# Building a binder against a glutaredoxin-domain protein, swap by swap

The target is a glutaredoxin domain-containing protein from the red alga *Rhodosorus marinus*; the sequence used may be one domain of it. Glutaredoxins are small proteins that typically use glutathione to reduce disulfide bonds.

Target sequence: MAARNTEMIFKDCLRESVVIFCTSSCNSTREVRYELAVAREGIPGVRKSTVVHLDRIRGGRALRKYLVETTNVKSGPIVFIDGKLVGSADEVKRLYRAGELRGMIAEAVRKSRLRRGHSSSVQYDSQLPIVSQDA

The binder is a minibinder of 92 residues, built from helices and strands.

Starting binder sequence: QLSEEEKKARRAFKRFKEVFEEEAEELESEEEEESGVIAAAIRNKNGKVLEFYEYKSKNPENVLPNLKKSKRIKKLIEEAKKEGFEIRIAAL

Predicted structure:
């Protein structure tokens, strides 16, 4: 029961384009949020980073344990973009300084839009213009 | 003890924060229930954050774009740039 809820909560959080898992006392989260905010500015349809305070939510201890076991990030915020692990504060800072964060966020937004548009049209009349002729 | 660089940055950022807060408060709506945070940082040429500032806003979607258009804010950012500092603002 609790383990299944934890995985469901984790997967639900990852539906957002940018997710930060942290504790409320973590000082490095401030800089991460700022770098992500600068990087996403002006991207059409982009949302704010989702911040999950593991010390303030129901099931947060279990989720923190799950995250550490799954990602090997043992301290600091744990950041996901497009459902993919980026790492902690040092990794985000590196990507920010390299100018790569914006492109990662923009791609996440584009994929989310395509999924929503595709999902709303997938009644499956069998042959939406997906390449496979044999399907 | 603060370096000359840090002293310059603190002075520039102090002026910036004062103008920022004054103009942001004039842009706030008393009717807004939603809250968010607008952050600013001043960095040196190496990208080191020398000081950080957060402002809680009832409507950052309105306040931030208007602050970016402000001649007073733009002037202070440009003055900091001439001294070797980058000030940027963003809605968290």
């Amino acid at each position: 029961m609790a383990a299944r809820n934890t995985e469901m909560i984790f997967k639900d959080c990852l539906r957002e384009s940018v997710v930060i898992f942290c504790t409320s006392s973590c000082n490095s989260t401030r800089e991460v949020r700022y770098e992500l905010a600068v990087a996403r500015e002006g991207i059409p349809g982009v949302r704010k980073s989702t911040v999950v305070h593991l010390d303030r939510i129901r099931g947060g201890r279990a989720l923190r344990k799950y995250l550490v076991e799954t990602t090997n990030v043992k301290s600091g915020p744990i950041v996901f973009i497009d459902g993919k692990l980026v790492g902690s504060a040092d990794e985000v800072k590196r990507l920010y300084r390299a100018g790569e964060l914006r492109g990662m966020i923009a791609e996440a937004v584009r994929k989310s839009r395509l999924r929503r548009g595709h999902s709303s049209s997938v009644q499956y009349d069998s042959q939406l213009p997906i390449v496979s002729q044999d399907a | 003890q603060l370096s000359e660089e840090e002293k310059k940055a603190r002075r520039a950022f102090k002026r910036f924060k004062e103008v920022f807060e004054e103009e942001a408060e004039e842009l706030e709506s008393e009717e807004e229930e939603e809250s968010g945070v607008i952050a600013a940082a001043i960095r040196n040429k190496n990208g080191k954050v020398l000081e950080f500032y957060e402002y809680k806003s009832k409507n950052p979607e309105n306040v931030l774009p208007n602050l970016k258009k402000s001649k007073r804010i733009k002037k202070l950012i440009e003055e900091a740039k001439k001294e070797g500092f980058e000030i940027r603002i963003a809605a968290l």

All structures and outcomes here are computed, and no binding has been measured in the laboratory.

The site lies mostly on target helices. Y34 is near its middle, with the small, greasy A37 and V38 close by. Around them is a ring of charge: R30, R33, R40 and R97 are positive, while E31, E35 and E41 are negative. Y96 adds a second aromatic ring.

In the starting model, binder strand residues A39, A41, R43 and F52 pack on target Y34. Binder E54 pairs with target R30, R43 with E35, and K68 with E41. Near the binder's end, A90 rests on A37 and V38, while L92 covers R33 and Y34.

Each trial below is compared with the current lead, which at first is the starting design.

## 1. A40V and V49I

Trial 1 combined A40V, on a binder strand, with V49I, in a loop. The pair is predicted to bind better and became the current lead. V49 had only brushed target E31, whereas I49 packs against it. Isoleucine's slightly larger greasy side chain may account for that. V40 touches Y34 as lightly as A40 did, so the contacts say little about its share.

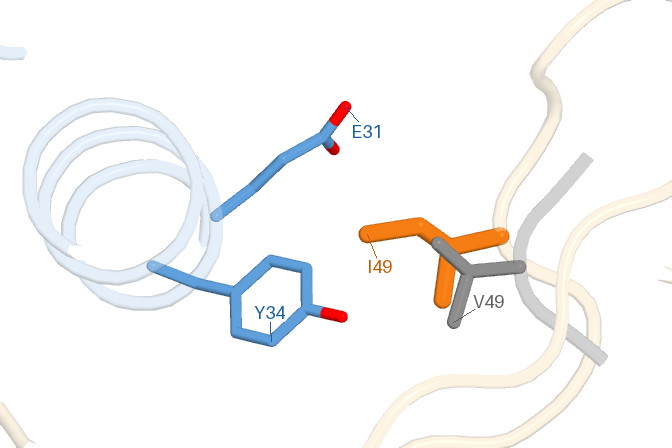
Close-up of V49I near target E31 and Y34, with the old side chain gray, the new one orange and the target's residues blue. Here and below, any dashes link polar atoms that lie close in one sampled model; a bond that most other predictions lack is treated as absent in the text.

## 2. R43D and R88K

This trial paired two strand swaps, R43D and R88K. Together they are predicted to be severely damaging, and the current lead stayed. R43 had formed a salt bridge with target E35 and packed on Y96; R88 had bonded to Y34 through its backbone. With both changed, the model found no reliable placement for the binder. R43D probably hurt by setting a negative charge near the negative E35, while R88K kept its positive charge.

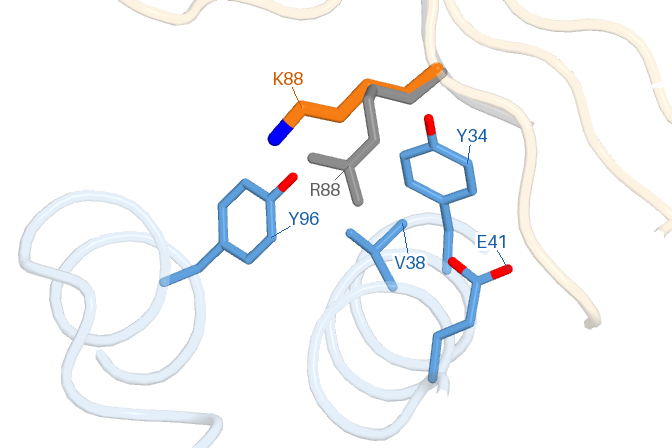
Close-up of R88K near target Y34, V38, E41 and Y96, with the variant laid onto the earlier design's pose.

## 3. A41G and R43L

A41G and R43L, neighbors on the first strand, came next. The modelled interface deteriorates sharply, so the lead was kept. G41 held its backbone hydrogen bond to target Y34 but lost the packing there. L43 gave up the salt bridge with E35 and only grazed Y34 and Y96. The whole pose shifted, and binder N46 lost its backbone bond to R97. A greasy leucine is probably a poor match for a spot beside charged E35, though the trial can't separate the two swaps.

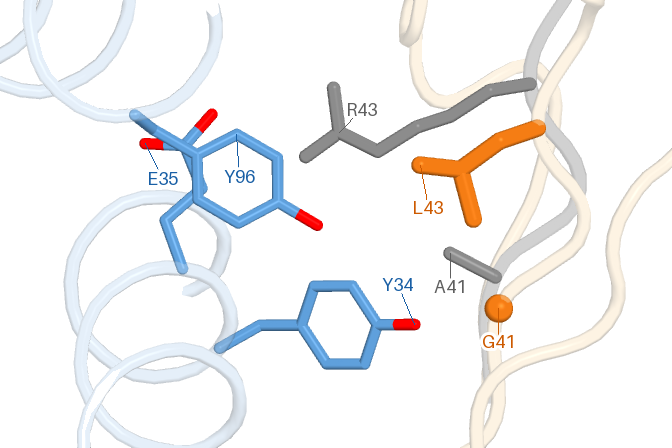
Close-up of A41G and R43L near target Y34, E35 and Y96.

## 4. A90W and A91R

Two small residues on the third strand were enlarged together, as A90W and A91R. The result is computed to be highly unfavorable, and the lead did not change. A90 had packed on target Y34, A37 and V38, while A91 had bonded to R40 through its backbone. Neither contact could be confirmed afterward, because the predicted pose became unreliable. Tryptophan is far larger than alanine and may not fit against that close-packed patch.

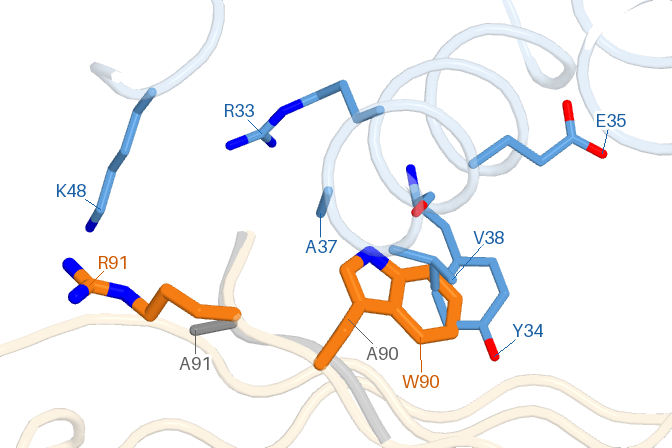
Close-up of A90W and A91R near target Y34, A37 and V38, with the variant laid onto the earlier design's pose.

## 5. E54D and L92V

E54D and L92V each kept the character of the residue but trimmed its size. Even so, the pair is predicted to bind far worse, and the lead remained. E54 had formed a salt bridge with target R30. L92 had packed on R33 and Y34, with a backbone bond to R40. The model lost confidence in the whole arrangement. Shorter side chains may not reach their partners as well, but which loss mattered more is unknown.

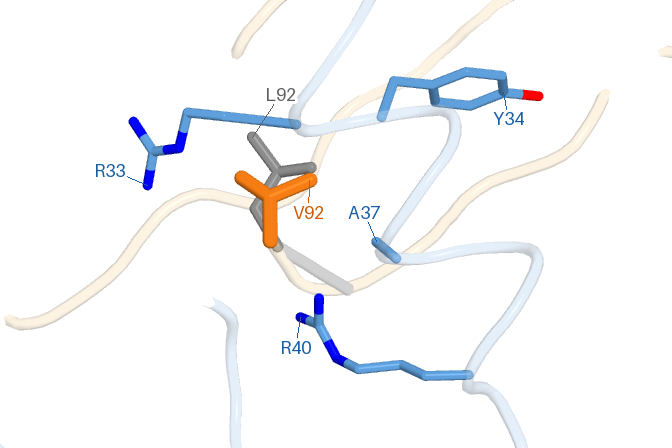
Close-up of L92V near target R33, Y34, A37 and R40.

## 6. L64I and A91V

Here L64I, on the binder's second helix, was joined by A91V on the third strand. The combination is predicted to be damaging, though not drastically, and it was not carried forward. V91 kept its backbone bond to target R40. I64 lost the light touch that L64 had on E41, and the unchanged A90 no longer packed on Y34. These are modest losses, and they don't show which swap was responsible.

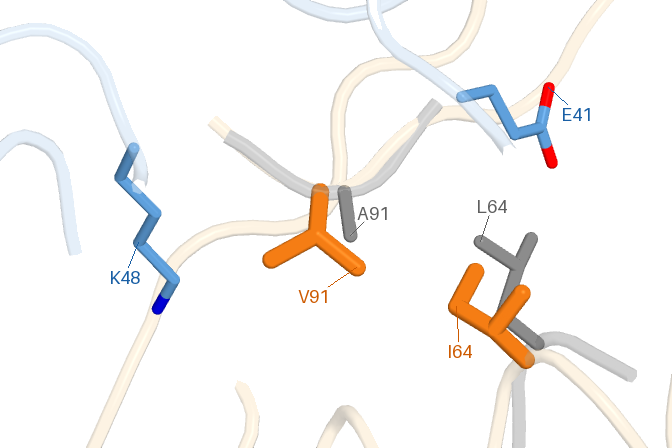
Close-up of L64I and A91V near target E41 and K48.

## 7. G47W and L92W

Tryptophan was placed at two loop positions, G47W and L92W. The modelled interface deteriorates badly, leaving the lead in place. G47 had merely brushed target R97, while L92 had packed on R33 and Y34 and bonded to R40 through its backbone. No dependable pose remained to show where the new rings would go. The likeliest problem is sheer bulk, at one or both positions.

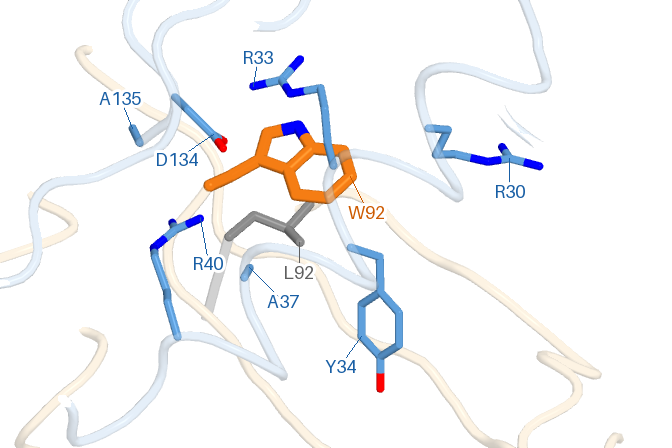
Close-up of L92W near target R33, Y34, A37 and R40.

## 8. A39Q, K68P and L92D

Three swaps were made at once: A39Q on the first strand, K68P on the second helix and L92D near the end of the chain. They are predicted to be strongly damaging as a set, so the lead stood. A39 had packed on target Y34, K68 had paired with E41, and L92 had covered R33 and Y34. The binder could no longer be placed with confidence. Proline has no charge to offer E41, which may be part of the cause.

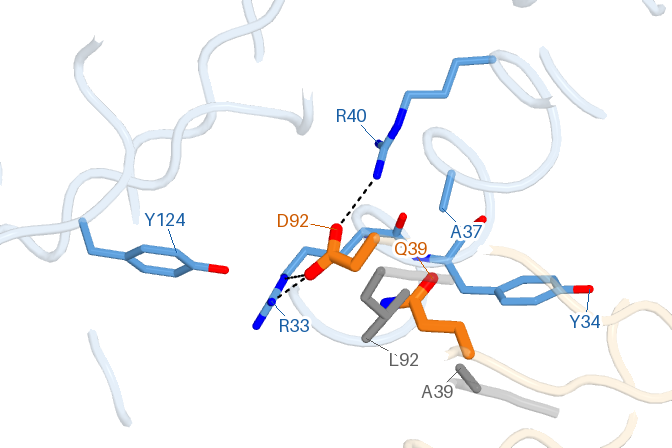
Close-up of A39Q and L92D near target R33, Y34, A37 and R40.

## 9. R43S and I49P

R43S was tested with I49P. The pair is computed to be very unfavorable, and the lead carried on unchanged. R43 had supplied the salt bridge to target E35 and packing on Y96; I49 had packed on E31. The prediction no longer gave a trustworthy interface. Proline is smaller than isoleucine and may cover E31 less well, but this trial alone can't divide the blame.

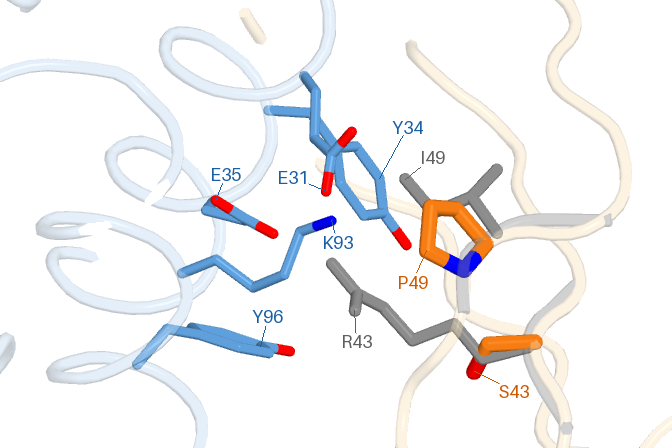
Close-up of R43S and I49P near target E31, Y34, E35 and Y96, with the variant laid onto the earlier design's pose.

## 10. L64I and K68M

L64I returned, this time with K68M on the same helix. The two are predicted to bind far worse than the lead, which was retained. L64 had only a slight touch on target E41, while K68 had formed a salt bridge with it. Methionine is long but uncharged, so it can't replace that pairing. This probably contributed to the loss of a credible pose.

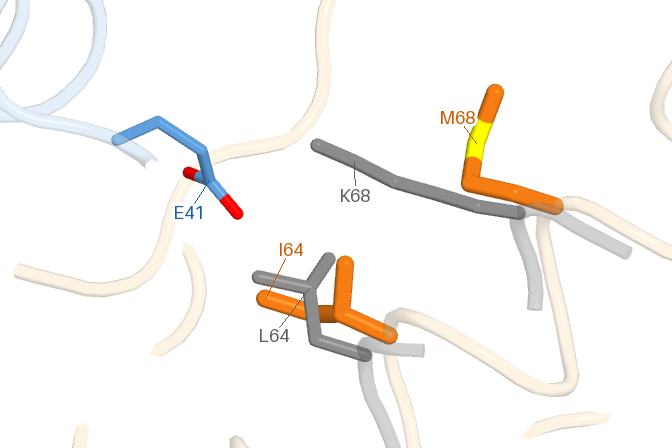
Close-up of L64I and K68M near target E41.

## 11. N46T, E54S and R88Y

This trial changed a loop and two strands through N46T, E54S and R88Y. The set is predicted to be heavily damaging, and the lead was kept. N46 and R88 had made backbone bonds to target R97 and Y34, and E54 had paired with R30. None of these could be placed reliably afterward. Serine carries no charge to answer R30, a plausible cause among three simultaneous changes.

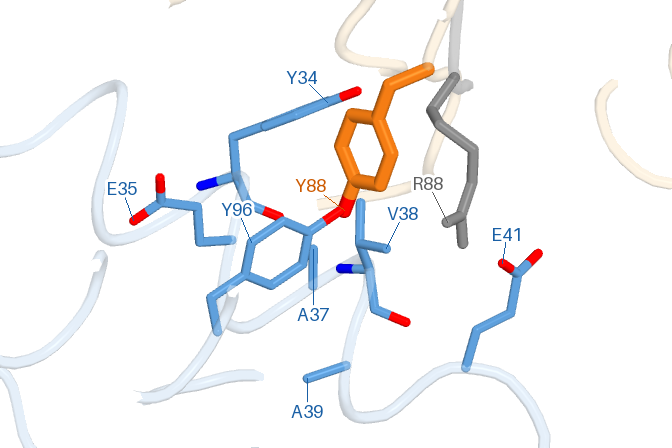
Close-up of R88Y near target Y34, V38, E41 and Y96, with the variant laid onto the earlier design's pose.

## 12. K48E and R88K

K48E, in the loop, was combined with a second use of R88K. The modelled interface improves, and this design became the current lead. K88 kept the backbone bond to target Y34 and also packed on V38. Binder K48 had brushed R97, another positive residue, so removing that like charge may have helped, although E48 made no steady contact itself. The result also suggests that R88K was not the main fault in trial 2.

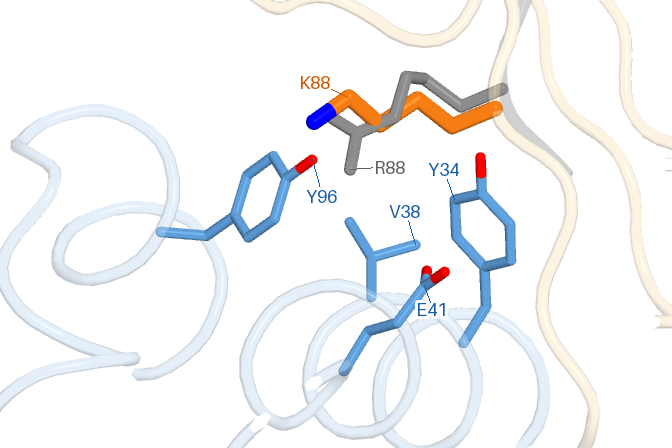
Close-up of R88K near target Y34, V38, E41 and Y96.

## 13. A41G, R43S and E61K

A41G and R43S were brought together with E61K on the second helix. The set is predicted to be tolerated, with essentially no change, so the lead was not replaced. S43 lost the salt bridge with target E35 and the packing on Y96. In exchange, binder I49 packed on both of those residues, and F52 reached E31. That trade may explain the even result; E61 touched nothing steadily before or after.

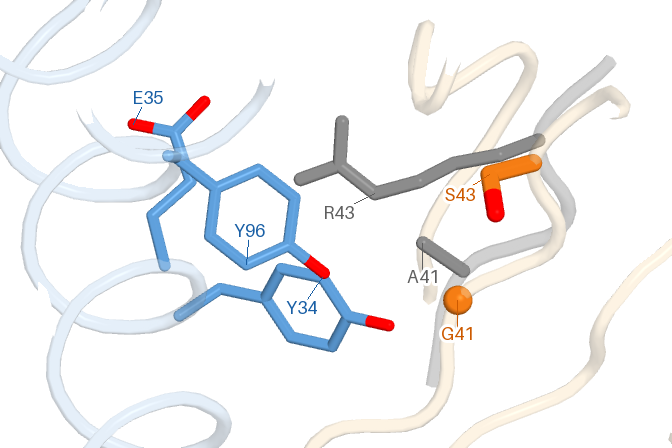
Close-up of A41G and R43S near target Y34, E35 and Y96.

## 14. N46L, E48D and A90V

N46L, E48D and A90V made up this trial. The outcome is predicted to be neutral, and the lead stayed as it was. D48 formed a salt bridge with target R97, as opposite charges can, but this brought no overall gain. V90 still packed on Y34, A37 and V38, so a small increase in size appears acceptable there. L46 brushed R97 much as N46 had.

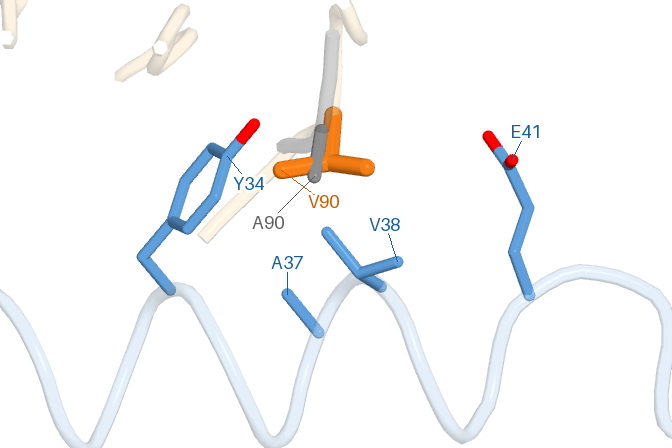
Close-up of A90V near target Y34, A37, V38 and E41.

## 15. A41P, F52W and K88R

The next set was A41P, F52W and K88R. It is predicted to bind worse, and the lead was kept. R88 preserved K88's contacts with target Y34 and V38, and W52 added packing on E31. P41 lost its backbone bond to Y34, however, and both A39 and I49 stopped packing on that tyrosine. The larger tryptophan may have disturbed its neighbors, but the contacts don't settle the matter.

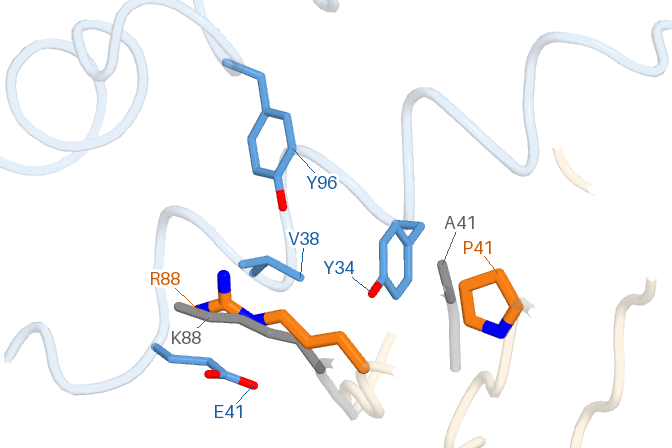
Close-up of A41P and K88R near target Y34, V38, E41 and Y96.

## 16. A39I and F52R

A39I and F52R altered two strand residues that face target Y34. The pair is computed to be strongly unfavorable, so the lead held. I39 still packed on Y34, and R52 gained a salt bridge with E31. But F52's packing on R30 was gone, as were R43's salt bridge with E35 and I49's packing on E31. Placing a positive arginine near the positive R30 may have been costly.

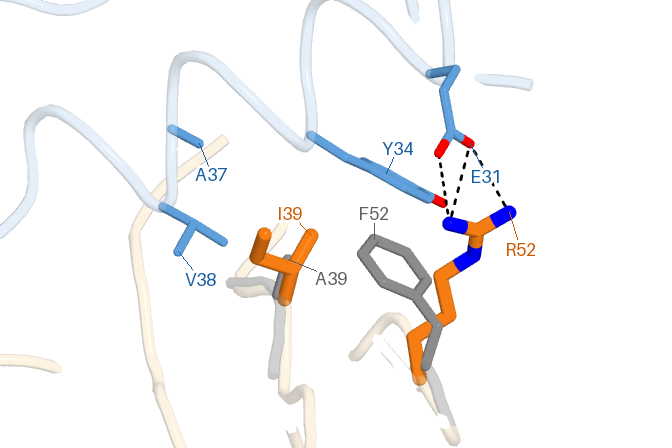
Close-up of A39I and F52R near target E31, Y34, A37 and V38, with the old binder laid onto the new pose.

## 17. V37Y, A41G and R43S

V37Y joined A41G and R43S, the two swaps also present in trial 13. This set is predicted to be advantageous, and it became the current lead. As before, I49 packed on target E35 and Y96 once R43 was gone. F52 gained a backbone bond to R30, while K88 lost its own to Y34. Y37 made no steady contact, so the contacts don't explain why this set did better than the one with E61K.

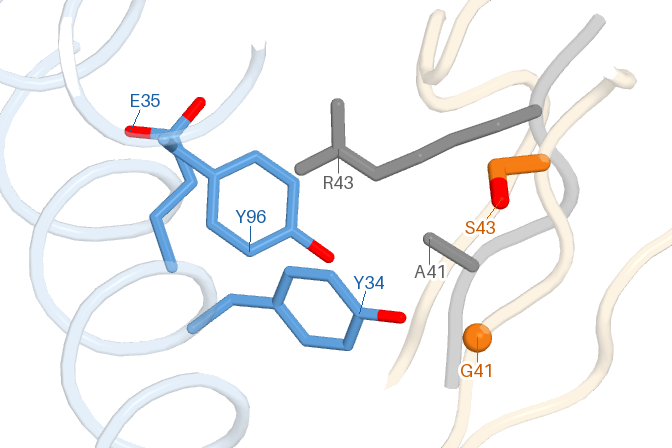
Close-up of A41G and R43S near target Y34, E35 and Y96.

## The best design

The last lead is the overall best. It carries V37Y, A40V, A41G, R43S, K48E, V49I and R88K, and is predicted to bind far better than the starting design.

Final binder sequence: QLSEEEKKARRAFKRFKEVFEEEAEELESEEEEESGYIAVGISNKNGEILEFYEYKSKNPENVLPNLKKSKRIKKLIEEAKKEGFEIKIAAL

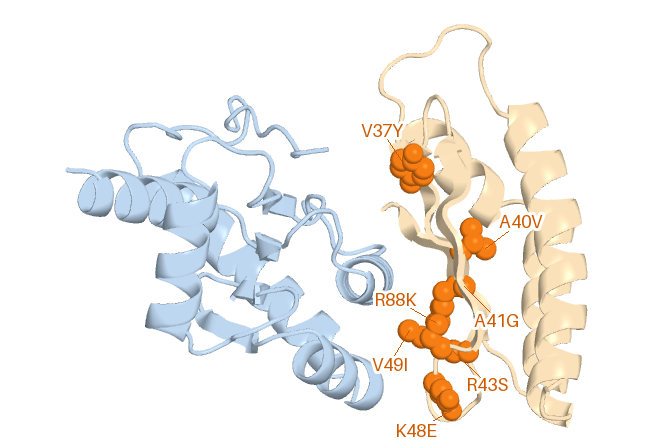
The whole final complex, with the target pale blue, the binder pale orange and the side chains that differ from the start shown as orange spheres.

## What this target wants from a binder

The predictions favor a greasy center with well-matched charges around it. Binder F52 and I49 cover target Y34 and its neighbors. Phenylalanine looks best at 52, since the sets with tryptophan or arginine did worse. At 49, isoleucine is favored and proline is suspect.

Two charged positions look worth keeping: E54 for target R30, and K68 for E41. Every set that changed either one was predicted to fare far worse, though always with other swaps present. L92 shows the same pattern, whether made smaller, larger or charged.

Small residues suit 39, 90 and 91. Valine was tolerated at 90, but tryptophan there was part of a failed set. Position 88 seems to favor a long, positive side chain, and an acidic residue at 48 suits nearby R97.

Position 43 is a useful caution. Its arginine made a salt bridge, yet serine appears in the best design, while aspartate and leucine appeared only in poor sets. A visible contact is not always one the interface needs. Most swaps were tested in company, so these lessons are leads to test one at a time.